User: The target is a lysozyme inhibitor LprI N-terminal domain-containing protein from Acetobacteraceae, and the binder is an 85-residue minibinder.

Target: MKPVWVLFLAIYLLASPAGAQTIRTDYPACDLMAQHELVGTVGAEITDPQQAHIAERANILQADIGTARKARRISQRLADRLWRKVEDVRKNANTLKRNQAFLGAAERASYDRQLDSIAGTLCR

Starting design: SRLARIAERKIKRLERKLREGKLSEMSAMDAINAVRVVLSASSSPHASLARKKYAARQARDALAEIGDITEEEEELFEEIEEAEE

Here is the predicted structure of the unmutated complex.
């Protein structure tokens, strides 16, 4: 949009009232473009920038899963399942970094796709 | 920093309550994840003010739901939520 979301221009008329719809009901984890661009914090515990990115996404997504459960947008059973799927991605990234000392761009992209799938279930 | 010290201490306390069975697993993890986001957003030079405010509100709500928020923590989150450019 804009015109730009204009690609939803035929959809222009379907555009929600400004401000109220695009952010208030959507969680940060649902903005996949912004999530892919996150720069995670590198420090003593996580020294690899790609691992830090995955950890930051995981933190945000797990927090938003909890918020969605409390708002009753998803059931407790679904929230628990999604939370655990995110935790598995975090742990797999940690294990891979431990085994090979870094994460490459391909591995980051693979984990990002897994997180996108989980977010898609939350954000539907 | 003060924020980091408060947030890290809170995470450890919530983890302890979870191990001791004083919180359900879901409630504890909701709160822990929300506090982690506050900590990471405040540490990031790339996080917008809006993202920091959202994280603080999210953490405050999660801690209030389980009835486990101290005055020091409330002041911290309120300070973040009220911050201006």
């Amino acid at each position: 949009m804009k015109p730009v979301w204009v690609l939803f221009l035929a959809i222009y008329l379907l555009a929600s009232p400004a401000g109220a719809q695009t952010i208030r009901t959507d969680y940060p984890a649902c903005d996949l473009m912004a999530q892919h661009e996150l720069v995670g914090t590198v420090g003593a515990e996580i020294t690899d920038p790609q691992q830090a990115h995955i950890a930051e996404r995981a933190n945000i997504l797990q927090a938003d899963i909890g918020t969605a459960r409390k708002a009753r947008r998803i059931s407790q059973r679904l929230a628990d399942r999604l939370w655990r799927k995110v935790e598995d991605v975090r742990k797999n990234a940690n294990t891979l970094k431990r085994n090979q000392a870094f994460l490459g761009a391909a591995e980051r992209a693979s984990y990002d796709r897994q997180l996108d799938s989980i977010a898609g279930t939350l954000c539907r | 920093s003060r924020l980091a010290r408060i947030a890290e201490r809170k995470i450890k306390r919530l983890e302890r309550k979870l191990r001791e069975g004083k919180l359900s697993e879901m409630s504890a993890m909701d709160a822990i994840n929300a506090v982690r986001v506050v900590l990471s957003a405040s540490s990031s030079p790339h996080a917008s003010l809006a993202r920091k405010k959202y994280a603080a509100r999210q953490a405050r709500d999660a801690l209030a739901e389980i009835g486990d928020i101290t005055e020091e923590e409330e002041e911290l989150f309120e300070e973040i939520e009220e911050a201006e450019e």

How does this design sit on the target?

Expert: All structures and outcomes here come from computer predictions, not from experiments. The binder uses mainly its second and third helices against a largely helical site. On helix 2, Met26 lies against target Arg69, Met29 against target Trp83, Asn33 against target Gln62 and Ala63, and Val37 against target Asn59 and Ile60. Asp30 forms a salt bridge with target Arg69, and Ser40 a hydrogen bond with target Glu56. Helix 3 contributes Tyr54, Gln58 and Glu65. This design is the first baseline, and each change is made on, and compared with, the best design so far.

User: What does Gln58→Tyr do?

Expert: Predicted binding is greatly reduced. The binder's Gln58 rests on target Ala63 and hydrogen bonds to its backbone, as well as to target Asp64 and Thr67. With tyrosine, no reliable binding arrangement emerges. A rigid ring probably cannot reproduce the bonds of a slim amide that both donates and accepts.

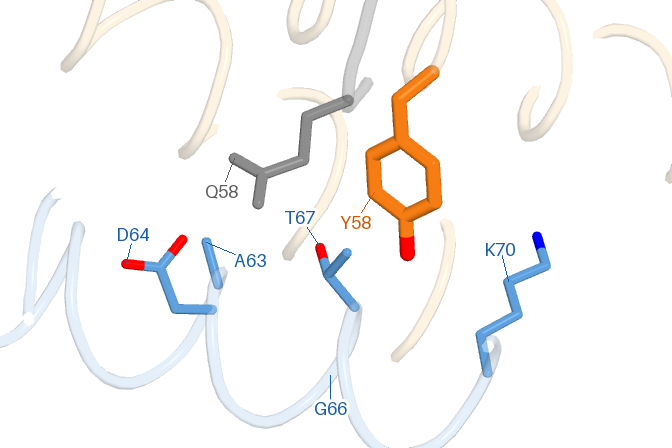
Gln58→Tyr near target Ala63, Asp64 and Thr67, with the old side chain gray, the new one orange and target residues blue. In every panel, a dashed line is a polar contact in that particular model; only those that persist from model to model count as bonds in the text.

User: And Tyr54→Ile, one turn away?

Expert: It comes out far behind in the prediction. Tyrosine touches target Pro28 and hydrogen bonds to target Asp64. Isoleucine keeps only the proline contact, and binder Gln58 also loses its backbone bond. The hydroxyl may help hold this polar cluster together.

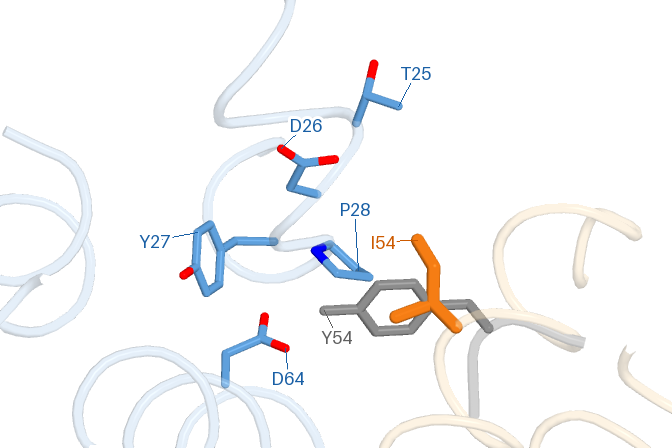
Tyr54→Ile beside target Pro28 and Asp64.

User: What about Gln58→Arg?

Expert: The predicted effect is strongly negative, and the binder's placement becomes uncertain. Arginine might seem a natural partner for target Asp64, but it is longer than glutamine and cannot accept hydrogen bonds. Exact fit appears to matter more here than charge.

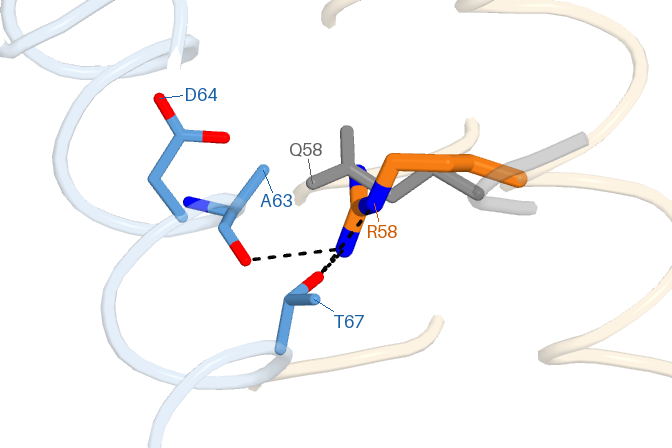
Gln58→Arg with target Ala63, Asp64 and Thr67.

User: How does Glu65→Asn fare?

Expert: This design is predicted to bind far more weakly. The binder's glutamate lies against target Lys70, near target Arg69, whereas the asparagine version has no dependable pose. Losing both reach and negative charge beside two basic residues is a plausible cause.

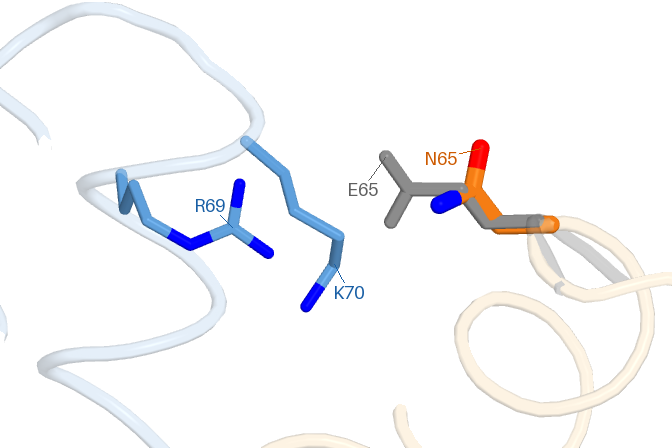
Glu65→Asn, laid onto the earlier pose, with target Arg69 and Lys70.

User: What happens with Met26→Ala?

Expert: It is predicted to be very harmful. Methionine reaches from helix 2 to target Arg69, and with alanine the complex is no longer modelled convincingly. A lone methyl group probably leaves too little surface for packing.

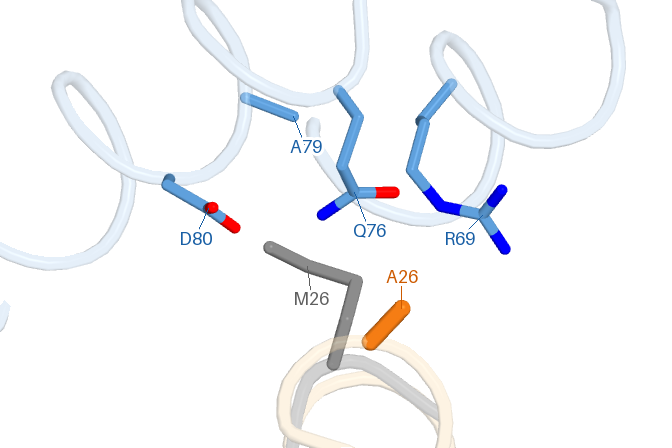
Met26→Ala facing target Arg69, Gln76, Ala79 and Asp80.

User: And Leu76→Val?

Expert: Predicted binding is essentially unchanged. This position is on the binder's fourth helix, and neither side chain makes lasting contact with the target. The baseline keeps leucine.

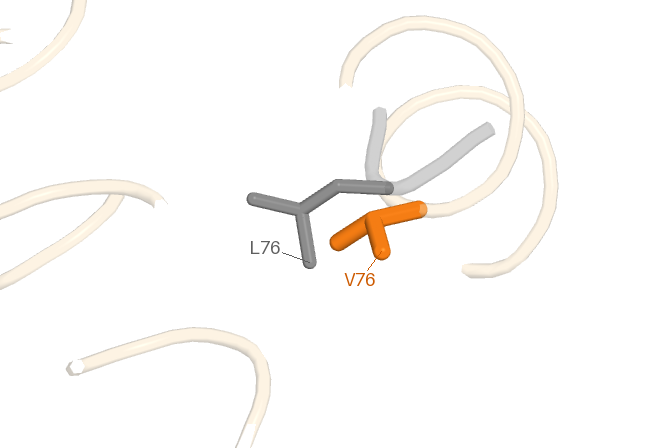
Leu76→Val, with no target residue close enough to draw.

User: What if Asn33→Pro, Ala34→Met and Gln58→Phe come together?

Expert: The design falls far behind in the prediction, with no well-defined complex. Proline could disrupt helix 2, methionine adds bulk where alanine just grazes target Ala63, and phenylalanine cannot make glutamine's hydrogen bonds. Their separate effects cannot be told apart.

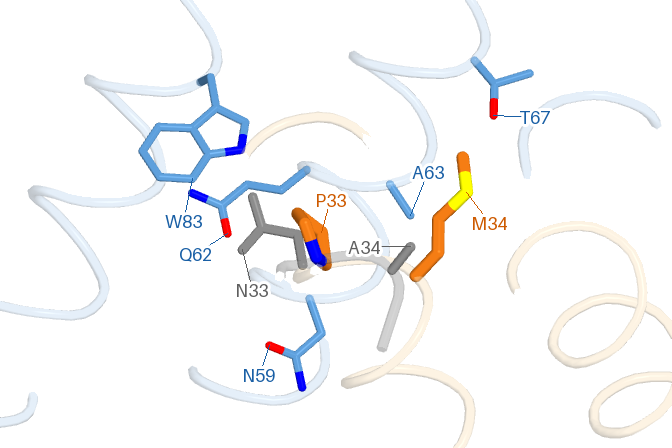
Asn33→Pro and Ala34→Met near target Asn59, Gln62 and Ala63.

User: And Asn33→Tyr with Ala62→Thr and Glu65→His?

Expert: Predicted binding drops sharply, and the docking is again unresolved. Tyrosine may crowd target Gln62 and Ala63, while the other two changes add bulk and remove negative charge near target Lys70. Any of them could be responsible.

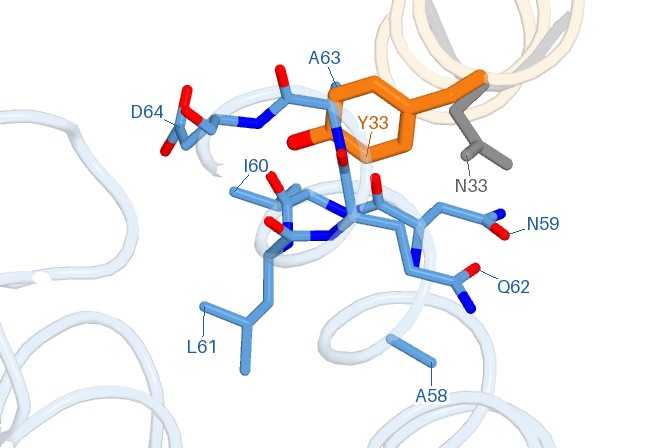
Asn33→Tyr, laid onto the earlier pose, with target Asn59, Gln62 and Ala63.

User: What does Glu65→Val do?

Expert: Its predicted effect is strongly negative. No trustworthy pose remains to replace the contact with target Lys70. Valine, like asparagine, is short and uncharged, which supports a need for glutamate's length, its charge or both.

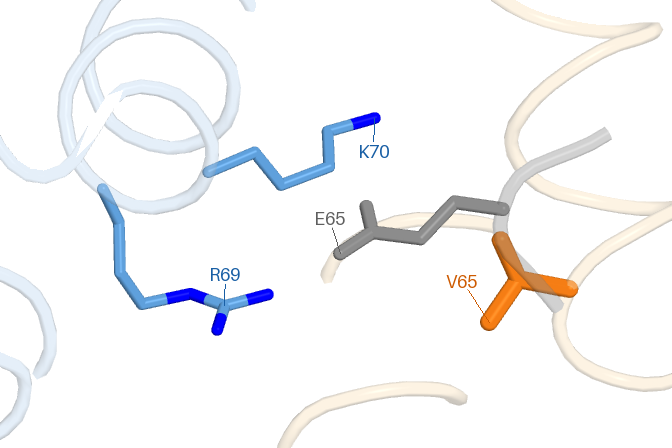
Glu65→Val beside target Arg69 and Lys70.

User: How about Val38→Phe?

Expert: Predicted binding is improved, and this design becomes the baseline. Neither residue at this helix 2 position steadily touches the target, so direct contacts do not explain the gain. Elsewhere, target Arg69 switches its salt bridge from binder Asp30 to Glu65. The ring may act indirectly, by adjusting the binder's own packing.

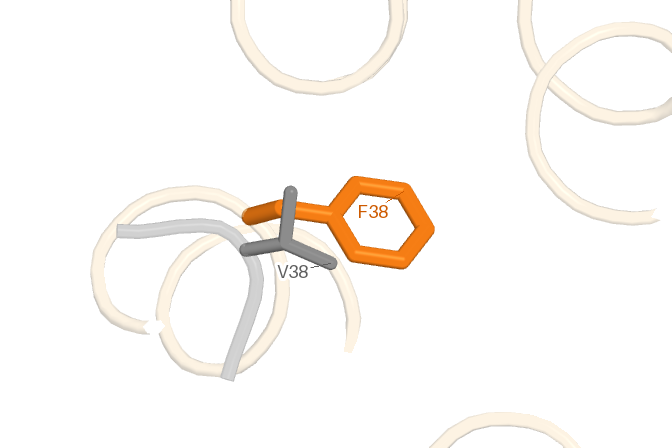
Val38→Phe, with no target residue in drawing range.

User: And next door, Val37→Trp?

Expert: It is predicted to bind much more weakly. Tryptophan keeps valine's contacts with target Asn59 and Ile60, reaches target Ala63 and hydrogen bonds to target Glu56. However, the binder shifts, and despite new contacts elsewhere, its Asp30 loses the salt bridge it makes with target Lys70 in the baseline. The ring seems too large to fit without displacing the helix.

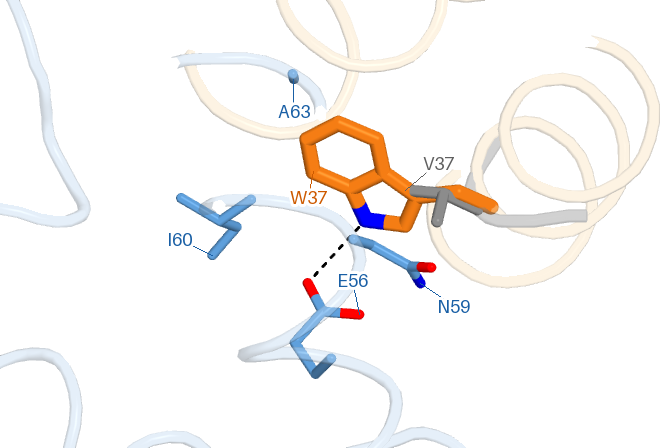
Val37→Trp, with the old binder laid onto the new pose, near target Glu56, Asn59, Ile60 and Ala63.

User: What about Met26→Trp?

Expert: This one comes out ahead in the prediction and is carried forward. In the baseline, methionine touches target Asp80 and Trp83. Tryptophan spreads across target Arg69, Gln76, Ala79 and Trp83. Binder Asn33 also gains a hydrogen bond to the backbone of target Asn59, though the Glu65 salt bridge goes. Together with the alanine result, this suggests a patch that rewards broad coverage.

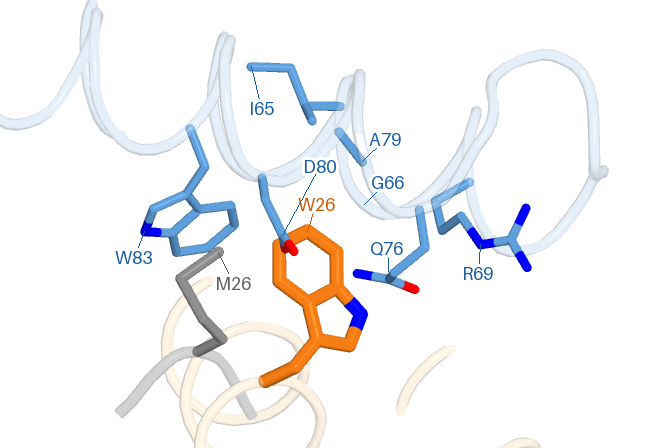
Met26→Trp among target Arg69, Gln76, Ala79 and Trp83.

User: How does Arg36→Leu fare?

Expert: It is predicted to be harmless, with no real gain. The binder's Arg36 originally touched target Asn59, but it has no stable partner in the current baseline, and leucine finds none either. Arginine stays.

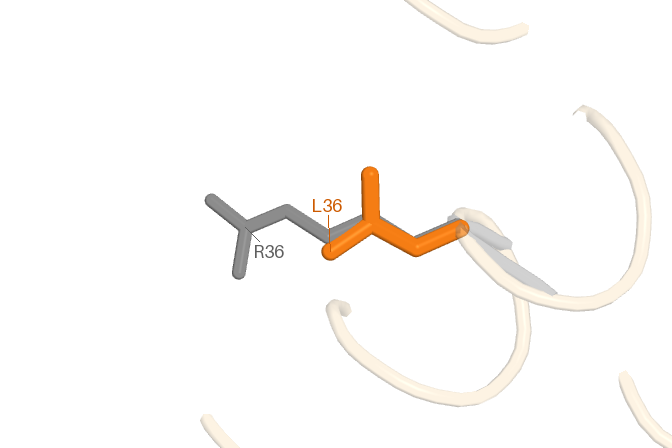
Arg36→Leu, with no target residue near enough to show.

User: What do Ser27→Gly, Asn33→Ile and His46→Arg do together?

Expert: The design is predicted to bind more tightly, so all three enter the baseline. Isoleucine gives up asparagine's backbone hydrogen bond but nestles against target Asn59, Gln62, Ala63 and Trp83. Binder position 27 stays clear of the target, and the loop residue at 46 touches target Val39 either way. Wider nonpolar packing at 33 is a plausible explanation, but no design isolates it.

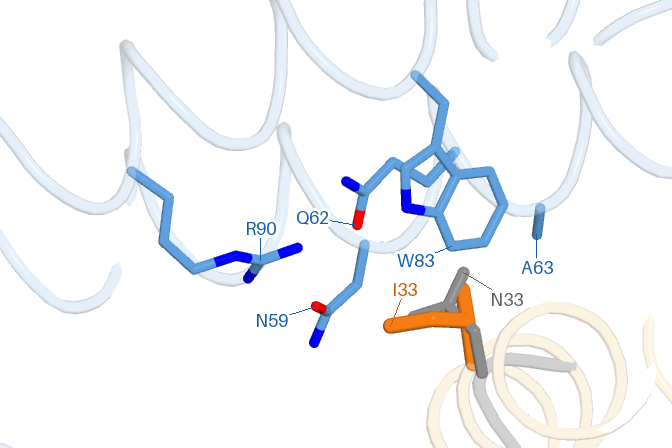
Asn33→Ile with target Asn59, Gln62, Ala63 and Trp83.

User: And Ala62→Glu?

Expert: Predicted binding is much reduced. Alanine only brushes target Lys70, and glutamate forms a salt bridge with it. But the binder moves: its Ile33 and Val37 lose target Asn59, Val37 also loses target Ile60, and its Glu8 and Glu15 approach acidic target residues. One new ion pair apparently cannot pay for the disturbed packing.

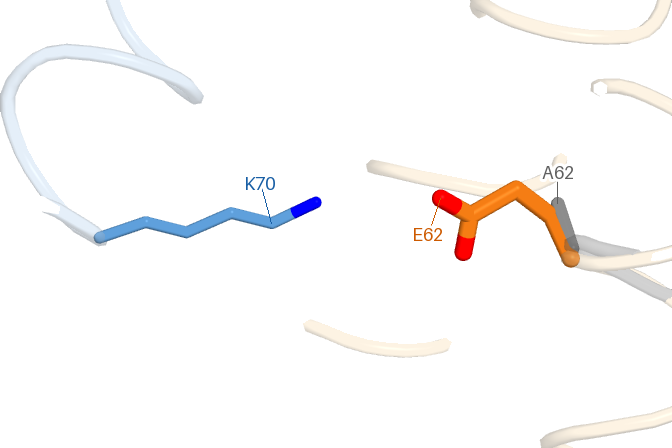
Ala62→Glu, with the old binder laid onto the new pose, beside target Lys70.

User: What about Ile33→Leu, Val37→Ala and Ala62→Asp?

Expert: The combination is predicted to be very harmful and yields no credible pose. It reshapes one central packing residue, shrinks another that covers target Asn59, Ile60 and Ala63, and again puts an acid at binder position 62. The cause cannot be narrowed to one change.

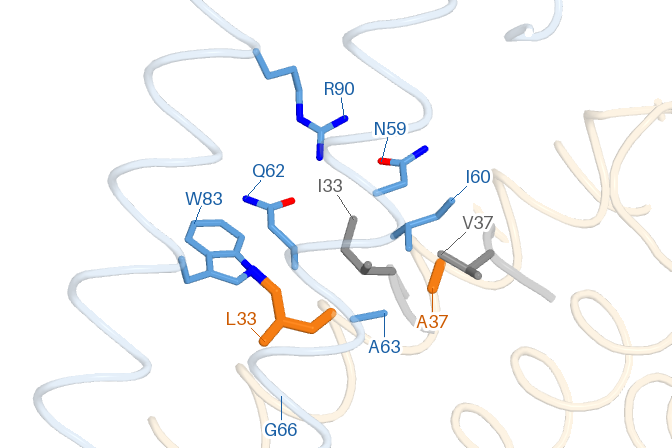
Ile33→Leu and Val37→Ala near target Asn59, Ile60, Gln62 and Ala63.

User: And Ile33→Leu with Tyr54→His and Gln58→Met?

Expert: This design lands far behind in the prediction. Leucine keeps isoleucine's contacts except target Trp83, but histidine and methionine make no lasting contacts, and the binder shifts. Losing the hydrogen bonds around target Asp64 fits the earlier results at 54 and 58, although leucine may contribute too.

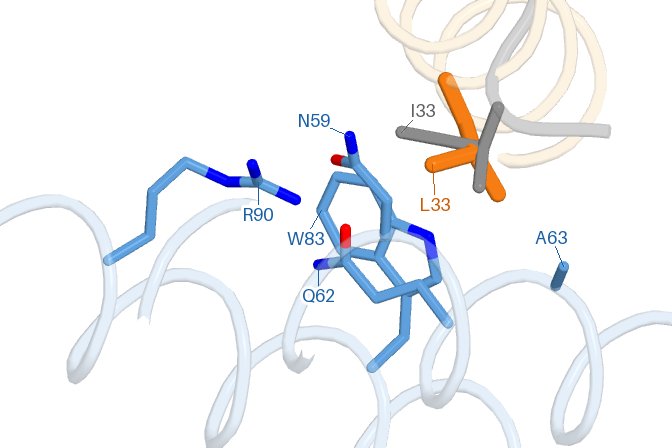
Ile33→Leu with target Asn59, Gln62, Ala63 and Trp83.

User: What does Asp30→Gln do?

Expert: Predicted binding stays about level. The salt bridge to target Lys70 becomes a hydrogen bond, and glutamine also touches target Trp83, so the trade appears even. The baseline keeps aspartate.

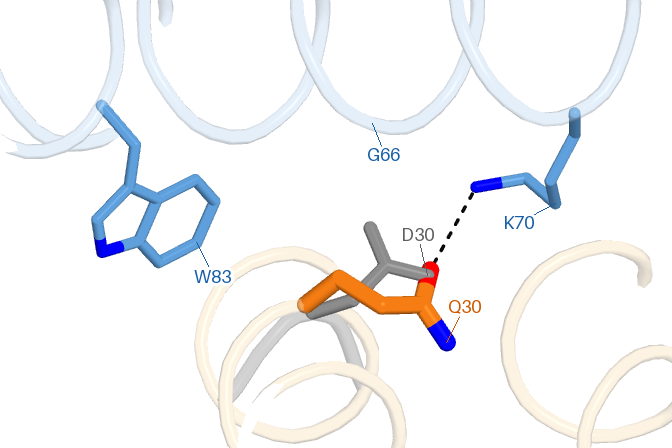
Asp30→Gln with target Gly66, Lys70 and Trp83.

User: Which design is best overall?

Expert: The one carrying Met26→Trp, Ser27→Gly, Asn33→Ile, Val38→Phe and His46→Arg. It is predicted to bind far more tightly than the start, with a confidently modelled interface.

Final design: SRLARIAERKIKRLERKLREGKLSEWGAMDAIIAVRVFLSASSSPRASLARKKYAARQARDALAEIGDITEEEEELFEEIEEAEE

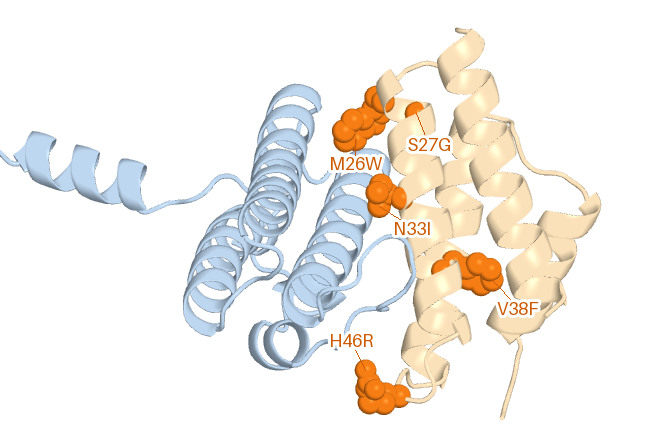
The final complex, with the target pale blue, the binder pale orange and side chains that differ from the start as orange spheres.

User: So what does this target want from a binder?

Expert: The predictions favor nonpolar packing along helix 2 and precise polar contacts along helix 3. On helix 2, that means a broad ring at 26 beside target Arg69 and Trp83, with Met29 also on Trp83, and compact branched residues, Ile33 and Val37, over target Asn59 and Ala63. Binder position 30 accepts a charged or neutral partner for target Lys70, and Phe38 appears to help indirectly. On helix 3, the predictions favor Tyr54 and Gln58 hydrogen bonding around target Asp64, Ala62 staying small, and Glu65 beside target Lys70.

They disfavor shrinking binder position 26, a bulky ring at 37, an acid at 62, and every replacement tried at 54, 58 and 65. Added contacts are not predicted to pay off when they pull the binder away from its existing fit.